Client: The target is a phage integrase family protein from Enterobacteriaceae, possibly a single domain of it.

Target sequence: MMTNNSLSALASEQIRASANGYSFLLYDTSWTLDRNITINLADIHYYLPDGSLDGCLRTLAFYASNRSSSHTKNIFERFQHMLRKTGAREITDIVLINYRSMLSPATEWYLATIRGFLRSWHELGYPGISKEVIRLLDGWTLKGNRKGGCG

Starting minibinder: MSKKNLSKKEQLEEAEEEARKNFRIGLKKFKKFAKEKGFSEELYKKTVSEIRKAFKNFMADLRASYA

Consultant: Every structure and binding effect here is a computed prediction rather than a measurement.

Client: What is expected of K53E, in the binder's second helix? K53 has no steady target contact.

Consultant: Binding is likely much impaired, and no reliable pose emerges. The contacts don't explain why.

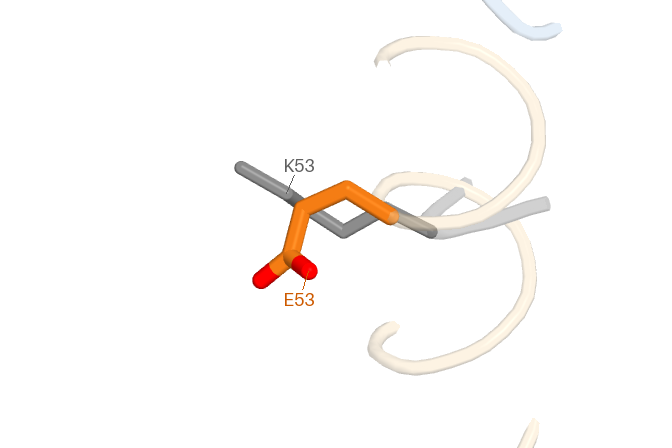
K53E, with no target residue near enough to draw; close-ups show old side chains gray, new ones orange and target residues blue. Dashes in these pictures mark polar contacts in a single prediction; a bond that most other predictions lack is treated as absent in the text.

Client: Does K29R, in the first helix, strengthen binding? K29 rests on the target's P49 and forms a salt bridge with its D50.

Consultant: No, predicted binding gets weaker. Arginine keeps P49 and, like lysine, sits near the target's positive R89, but it loses D50. Matching the charge apparently doesn't preserve the bridge's geometry.

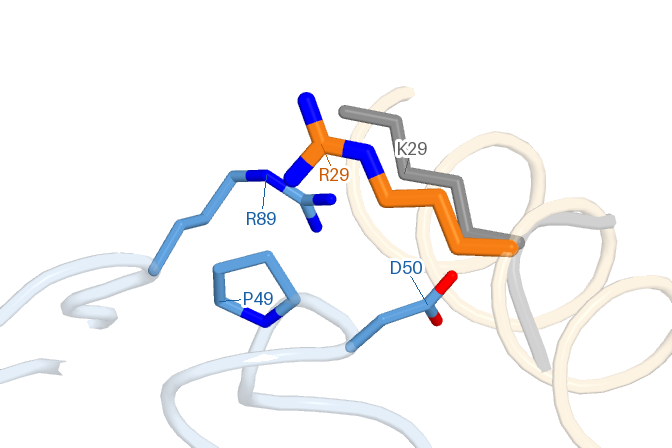
K29R with target P49, D50 and R89.

Client: True or false: E50I would cost binding. E50, in the second helix, lies against target T29.

Consultant: True, the predicted loss is large, with no dependable pose. A branched hydrocarbon may suit this polar spot poorly.

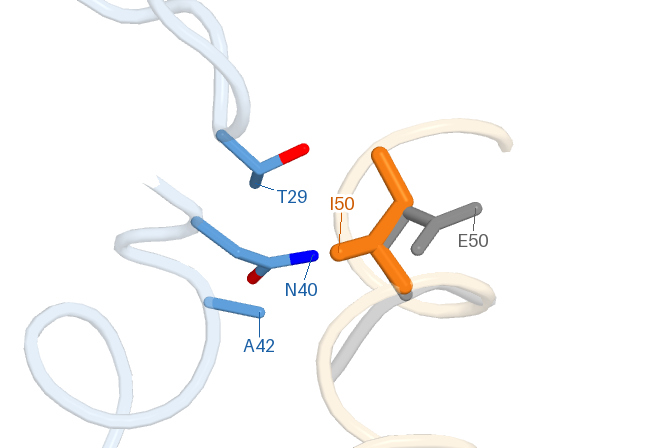
E50I overlaid on the template's pose, with target T29, N40 and A42.

Client: What is the outlook for F39Y/S40Y, in the loop between the helices? F39 touches target Y27, while S40 has no lasting contact.

Consultant: Likely far worse than the template, with no trustworthy placement. The added bulk may crowd the loop, though neither swap is tested alone.

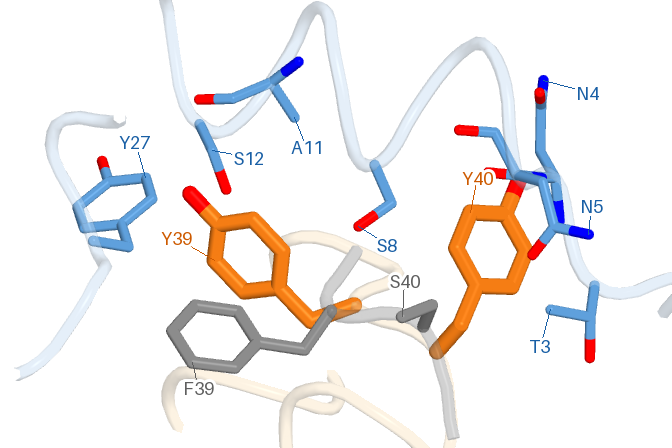
F39Y/S40Y overlaid on the template's pose, with target residues including A11, S12 and Y27.

Client: Does F23H strengthen binding? F23, in the first helix, leans on target Y46.

Consultant: No, modelled binding falls sharply and the pose is uncertain. A polar ring may be a poor substitute for a nonpolar side chain here.

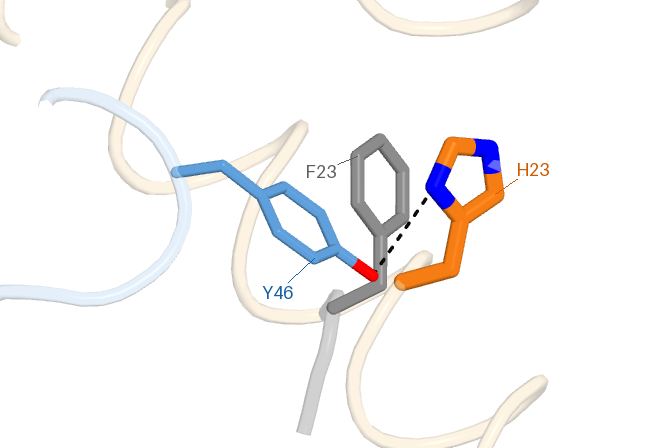
F23H with target Y46.

Client: True or false: G26L/A54G/F58H would cost binding. G26 grazes target Y46, P49 and R89, A54 rests on target D43, and F58 brushes target Y46 and Y47.

Consultant: True, a heavy loss is predicted. L26 and H58 both meet target Y46, the histidine with a hydrogen bond, but G54 makes little contact. Salt bridges form to target D28 and R84, while those links from binder K29 to D50 and N22 to R89 disappear. Leucine may crowd the interface, or glycine may loosen the helix.

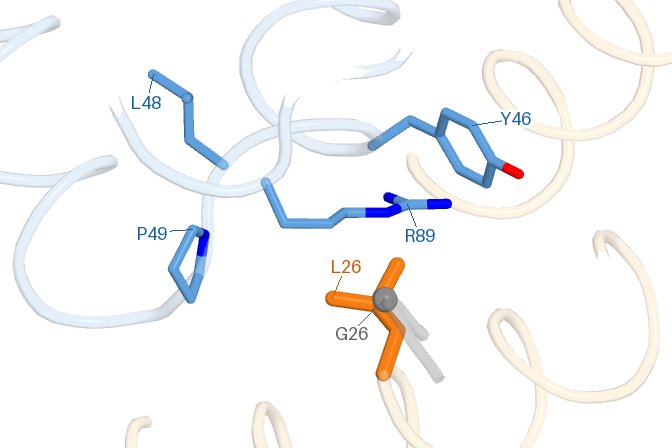
G26L with target Y46, L48, P49 and R89.

Client: What is expected of F33W/E36R, in the first helix? F33 sits against target Y27, L53 and D54, and E36 has no steady partner.

Consultant: Binding is likely improved, so this mutant becomes the template. W33 spans target Y27, P49 and L53, R36 just reaches target P49 and D50, and binder N22 adds a hydrogen bond to R89. The broader ring may cover the patch better, and arginine may suit the acidic neighborhood. Either could be responsible.

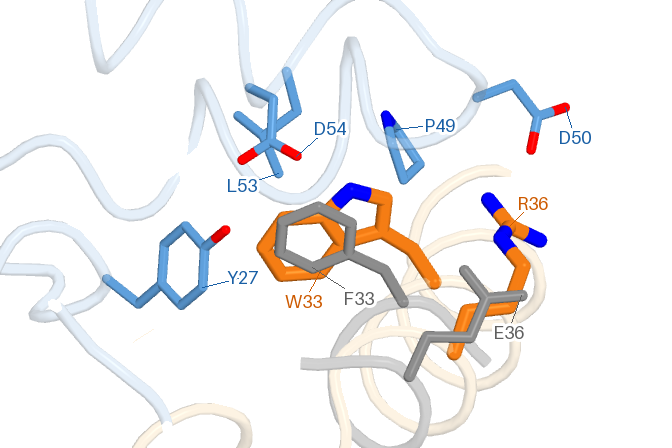
F33W/E36R with target Y27, P49, D50, L53 and D54.

Client: Does G26N/K29R/I51V strengthen binding? G26 skims target Y46, P49 and R89, K29 bridges to target D50, and I51 nestles against target A42, H45 and Y46.

Consultant: No, predicted binding is much weaker, without a reliable pose. K29R is already unfavorable alone, and enlarging G26 or trimming I51 may add to the damage.

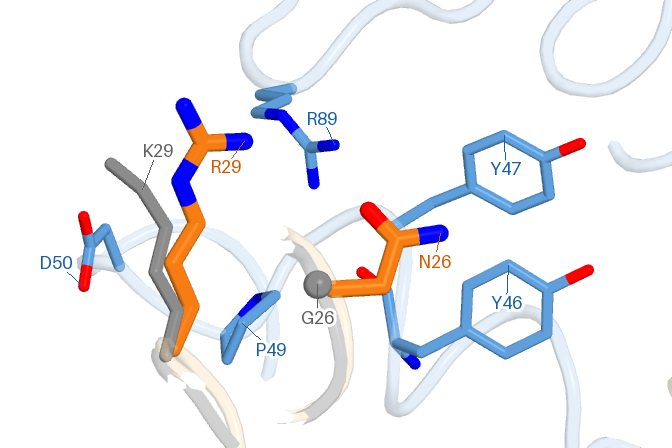
G26N and K29R overlaid on the template's pose, with target Y46, Y47, P49, D50 and R89.

Client: True or false: F23L/I25E/S65K would cost binding. F23 contacts target Y46, I25 contacts target R89, and S65 has no regular partner.

Consultant: True, the computed loss is large and the placement uncertain. Glutamate might seem a match for R89, but nothing shows that pairing, and the blame can't be assigned to one swap.

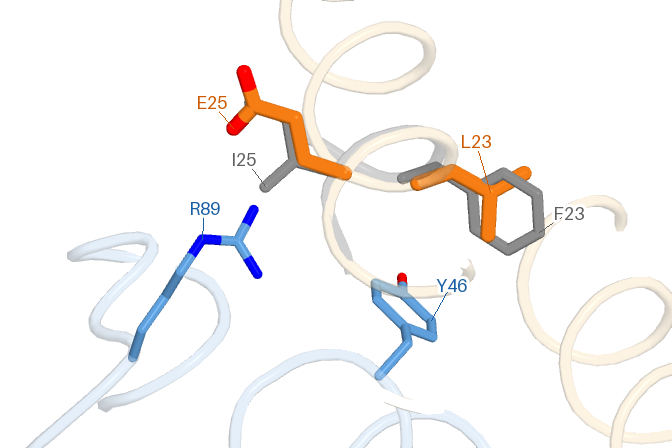
F23L and I25E overlaid on the template's pose, with target Y46 and R89.

Client: What is the forecast for T47I, in the second helix? T47 now only grazes target T29.

Consultant: Likely impaired. I47 reaches target H45, but binder K29 packs less against D50 and binder K37 less against Y27. The new contact may come at the expense of the fit elsewhere on this template.

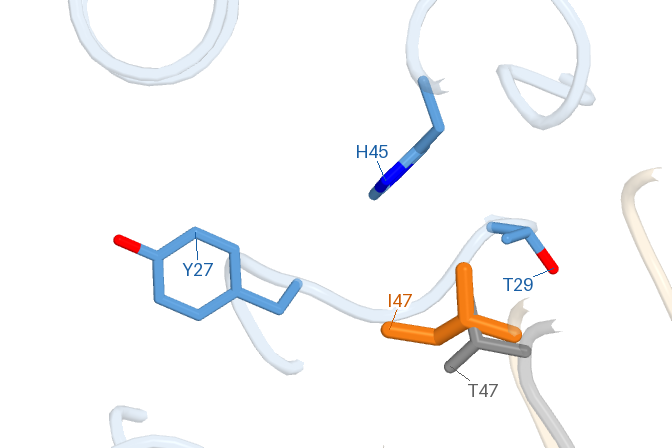
T47I with target Y27, T29 and H45.

Client: Does N22F/F39L/I51K strengthen binding? N22 hydrogen-bonds to target R89, F39 touches target Y27, and I51 fits against target A42, H45 and Y46.

Consultant: No, predicted binding drops steeply, and the binder lands in a different pose. F22 meets target R58, A61 and F62, K51 meets target G125, and L39 has no steady contact. Putting a charge at the well-packed position 51 could disfavor the original pose, though that swap isn't isolated.

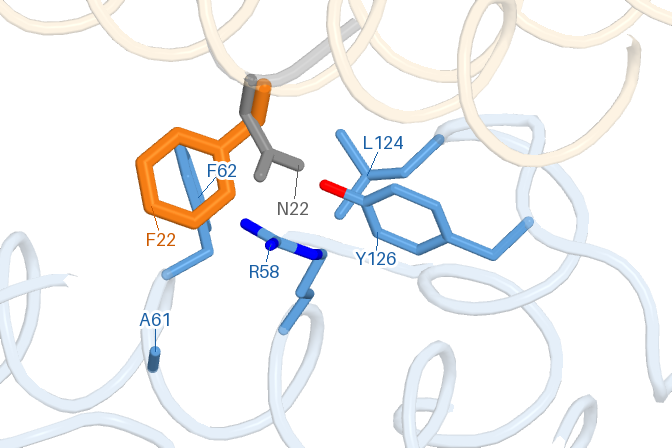
N22F, with the old binder overlaid on the new pose, near target R58, A61, F62, L124 and Y126.

Client: True or false: F30R/F39L/T47I would cost binding. F30 rests on target H45, F39 rests on target Y27, and T47 brushes target T29.

Consultant: False, it is predicted to gain binding and becomes the template. R30 hydrogen-bonds to the backbone of target H45 and L48 and forms a salt bridge with target D50. L39 keeps Y27, and I47 covers T29 and H45. The pose shifts, so binder N22 and I25 leave R89, while binder L43 reaches D28 and E50 hydrogen-bonds to N40.

Arginine's long reach and multiple hydrogen-bond donors plausibly anchor this arrangement, but the credit belongs to the trio. T47I is unfavorable alone, so its effect seems to depend on its neighbors.

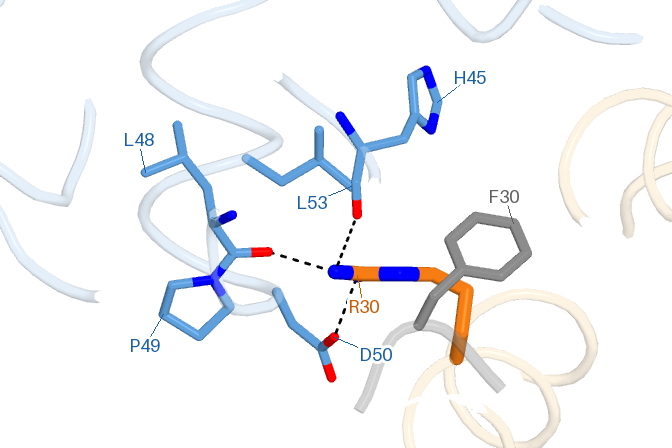
F30R with target H45, L48, P49, D50 and L53.

Client: What is expected of L43Q, in the second helix? L43 lies against target Y27 and D28.

Consultant: Binding is likely impaired. Q43 trades that packing for a hydrogen bond to the backbone of target A11, and binder K46 loses its salt bridge to D28. Nonpolar cover for Y27 seems worth more than the new bond.

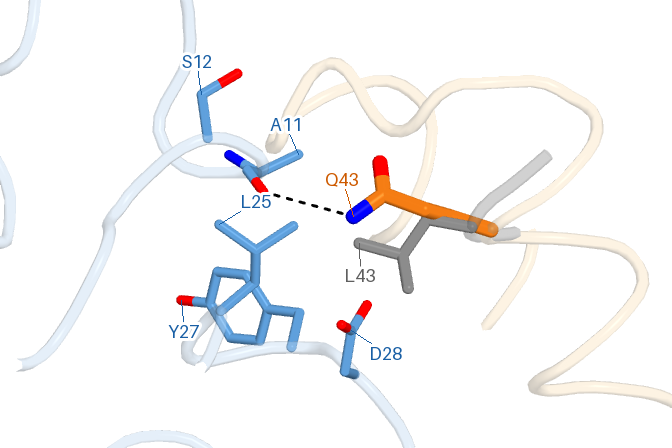
L43Q with target A11, S12, L25, Y27 and D28.

Client: Does G38L/K46N/E50N strengthen binding? G38, in the loop, skims target A9, L10 and A11. K46 bridges to target D28, and E50 touches target T29 and hydrogen-bonds to target N40.

Consultant: No, modelled binding is far weaker, with no dependable pose. The short, neutral asparagines probably can't maintain those polar links, and the loop may need glycine's flexibility.

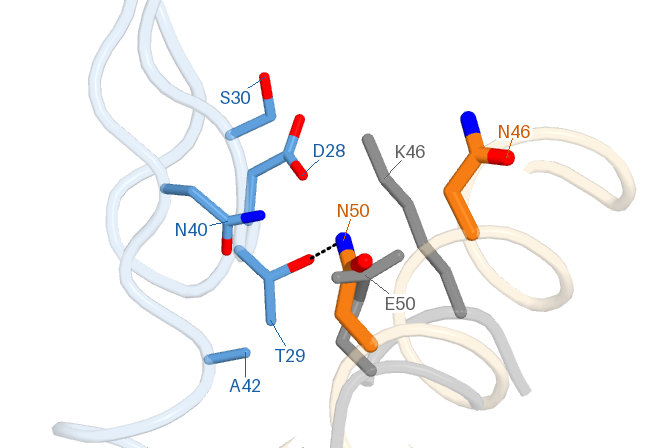
K46N and E50N with target D28, T29, S30, N40 and A42.

Client: True or false: F23V would cost binding. On this template, F23 makes only a glancing contact with target Y46.

Consultant: False, predicted binding stays about the same, and the template keeps F23. Valine also just grazes Y46. The ring seems dispensable in the shifted pose, whereas the earlier mutants replace it while it is packed against Y46.

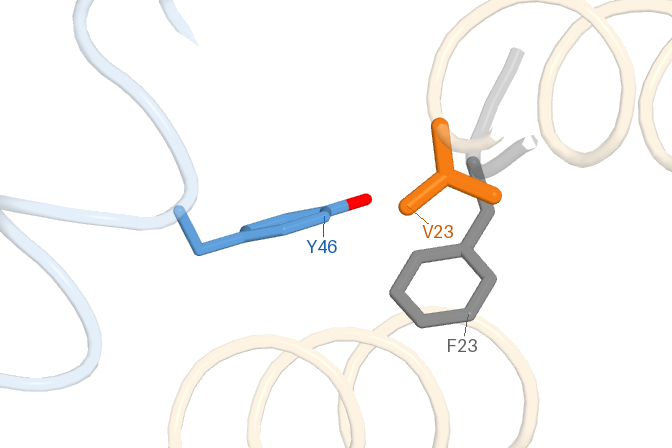
F23V with target Y46.

Client: What is the outlook for I47Y? I47 sits against target T29 and H45.

Consultant: Likely much impaired, with no reliable placement. Tyrosine is probably too large for a space that accommodates threonine or isoleucine.

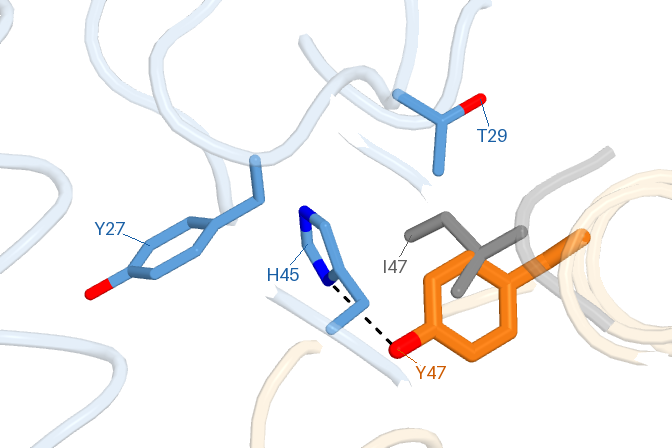
I47Y with target Y27, T29 and H45.

Client: Does F58H strengthen binding? F58, in the second helix, rests on target Y46.

Consultant: Yes, predicted binding is stronger, and the swap is kept. H58 hydrogen-bonds to target Y46 and packs against both it and target Y47. Histidine apparently retains a ring's flat contact while giving the tyrosine a polar partner. The earlier loss with G26L/A54G/F58H may therefore reflect the other swaps or the older template.

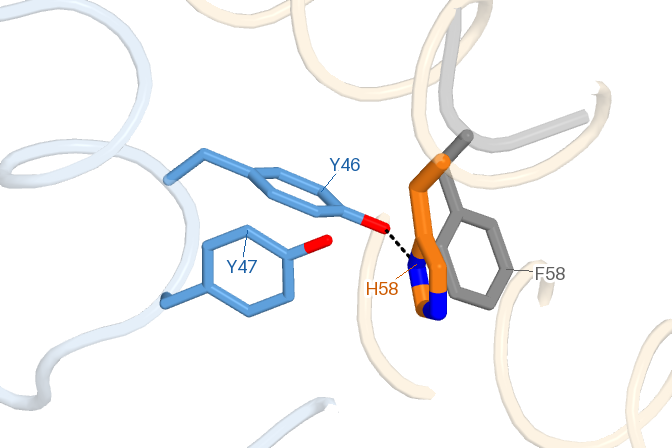
F58H with target Y46 and Y47.

Client: Which design is best overall?

Consultant: That mutant, which carries F30R/F33W/E36R/F39L/T47I/F58H. Its modelled interface is confident, and its predicted binding is far better than the starting design's.

Final sequence: MSKKNLSKKEQLEEAEEEARKNFRIGLKKRKKWAKRKGLSEELYKKIVSEIRKAFKNHMADLRASYA

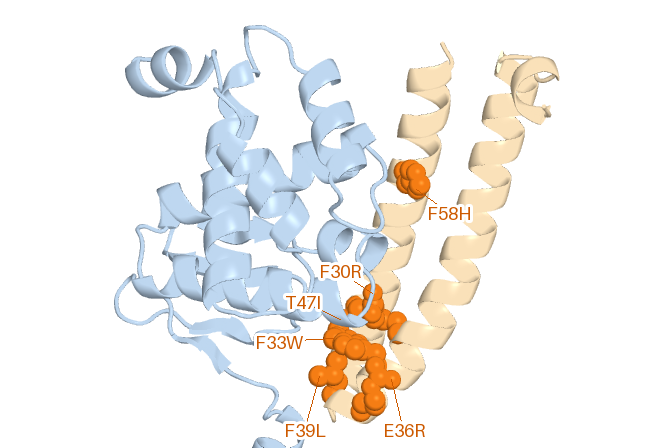
The final complex, with the target pale blue, the binder pale orange and the changed side chains as orange spheres.

Client: What does this target want from a binder?

Consultant: The predictions favor nonpolar cover for two patches. Binder W33, L39 and L43 gather around target Y27. Binder I47, I51, A54 and F55 line the surface around target H45 and Y46, where H58 adds a ring that can hydrogen-bond.

They also favor positive side chains facing the target's acids: R30 and R36 at D50, K37 at D54, and K46 at D28. R30 grips the target's backbone as well, and binder E50 supplies a hydrogen bond to target N40.

On the binder, they disfavor glutamine at 43, tyrosine at 47 and isoleucine at 50. On the starting design, they also disfavor histidine at 23, arginine at 29 and glutamate at 53. Enlarging G26 and altering I51 look risky, though both are tested only in combination. A swap that is unfavorable in one setting can still belong in a better design with different neighbors.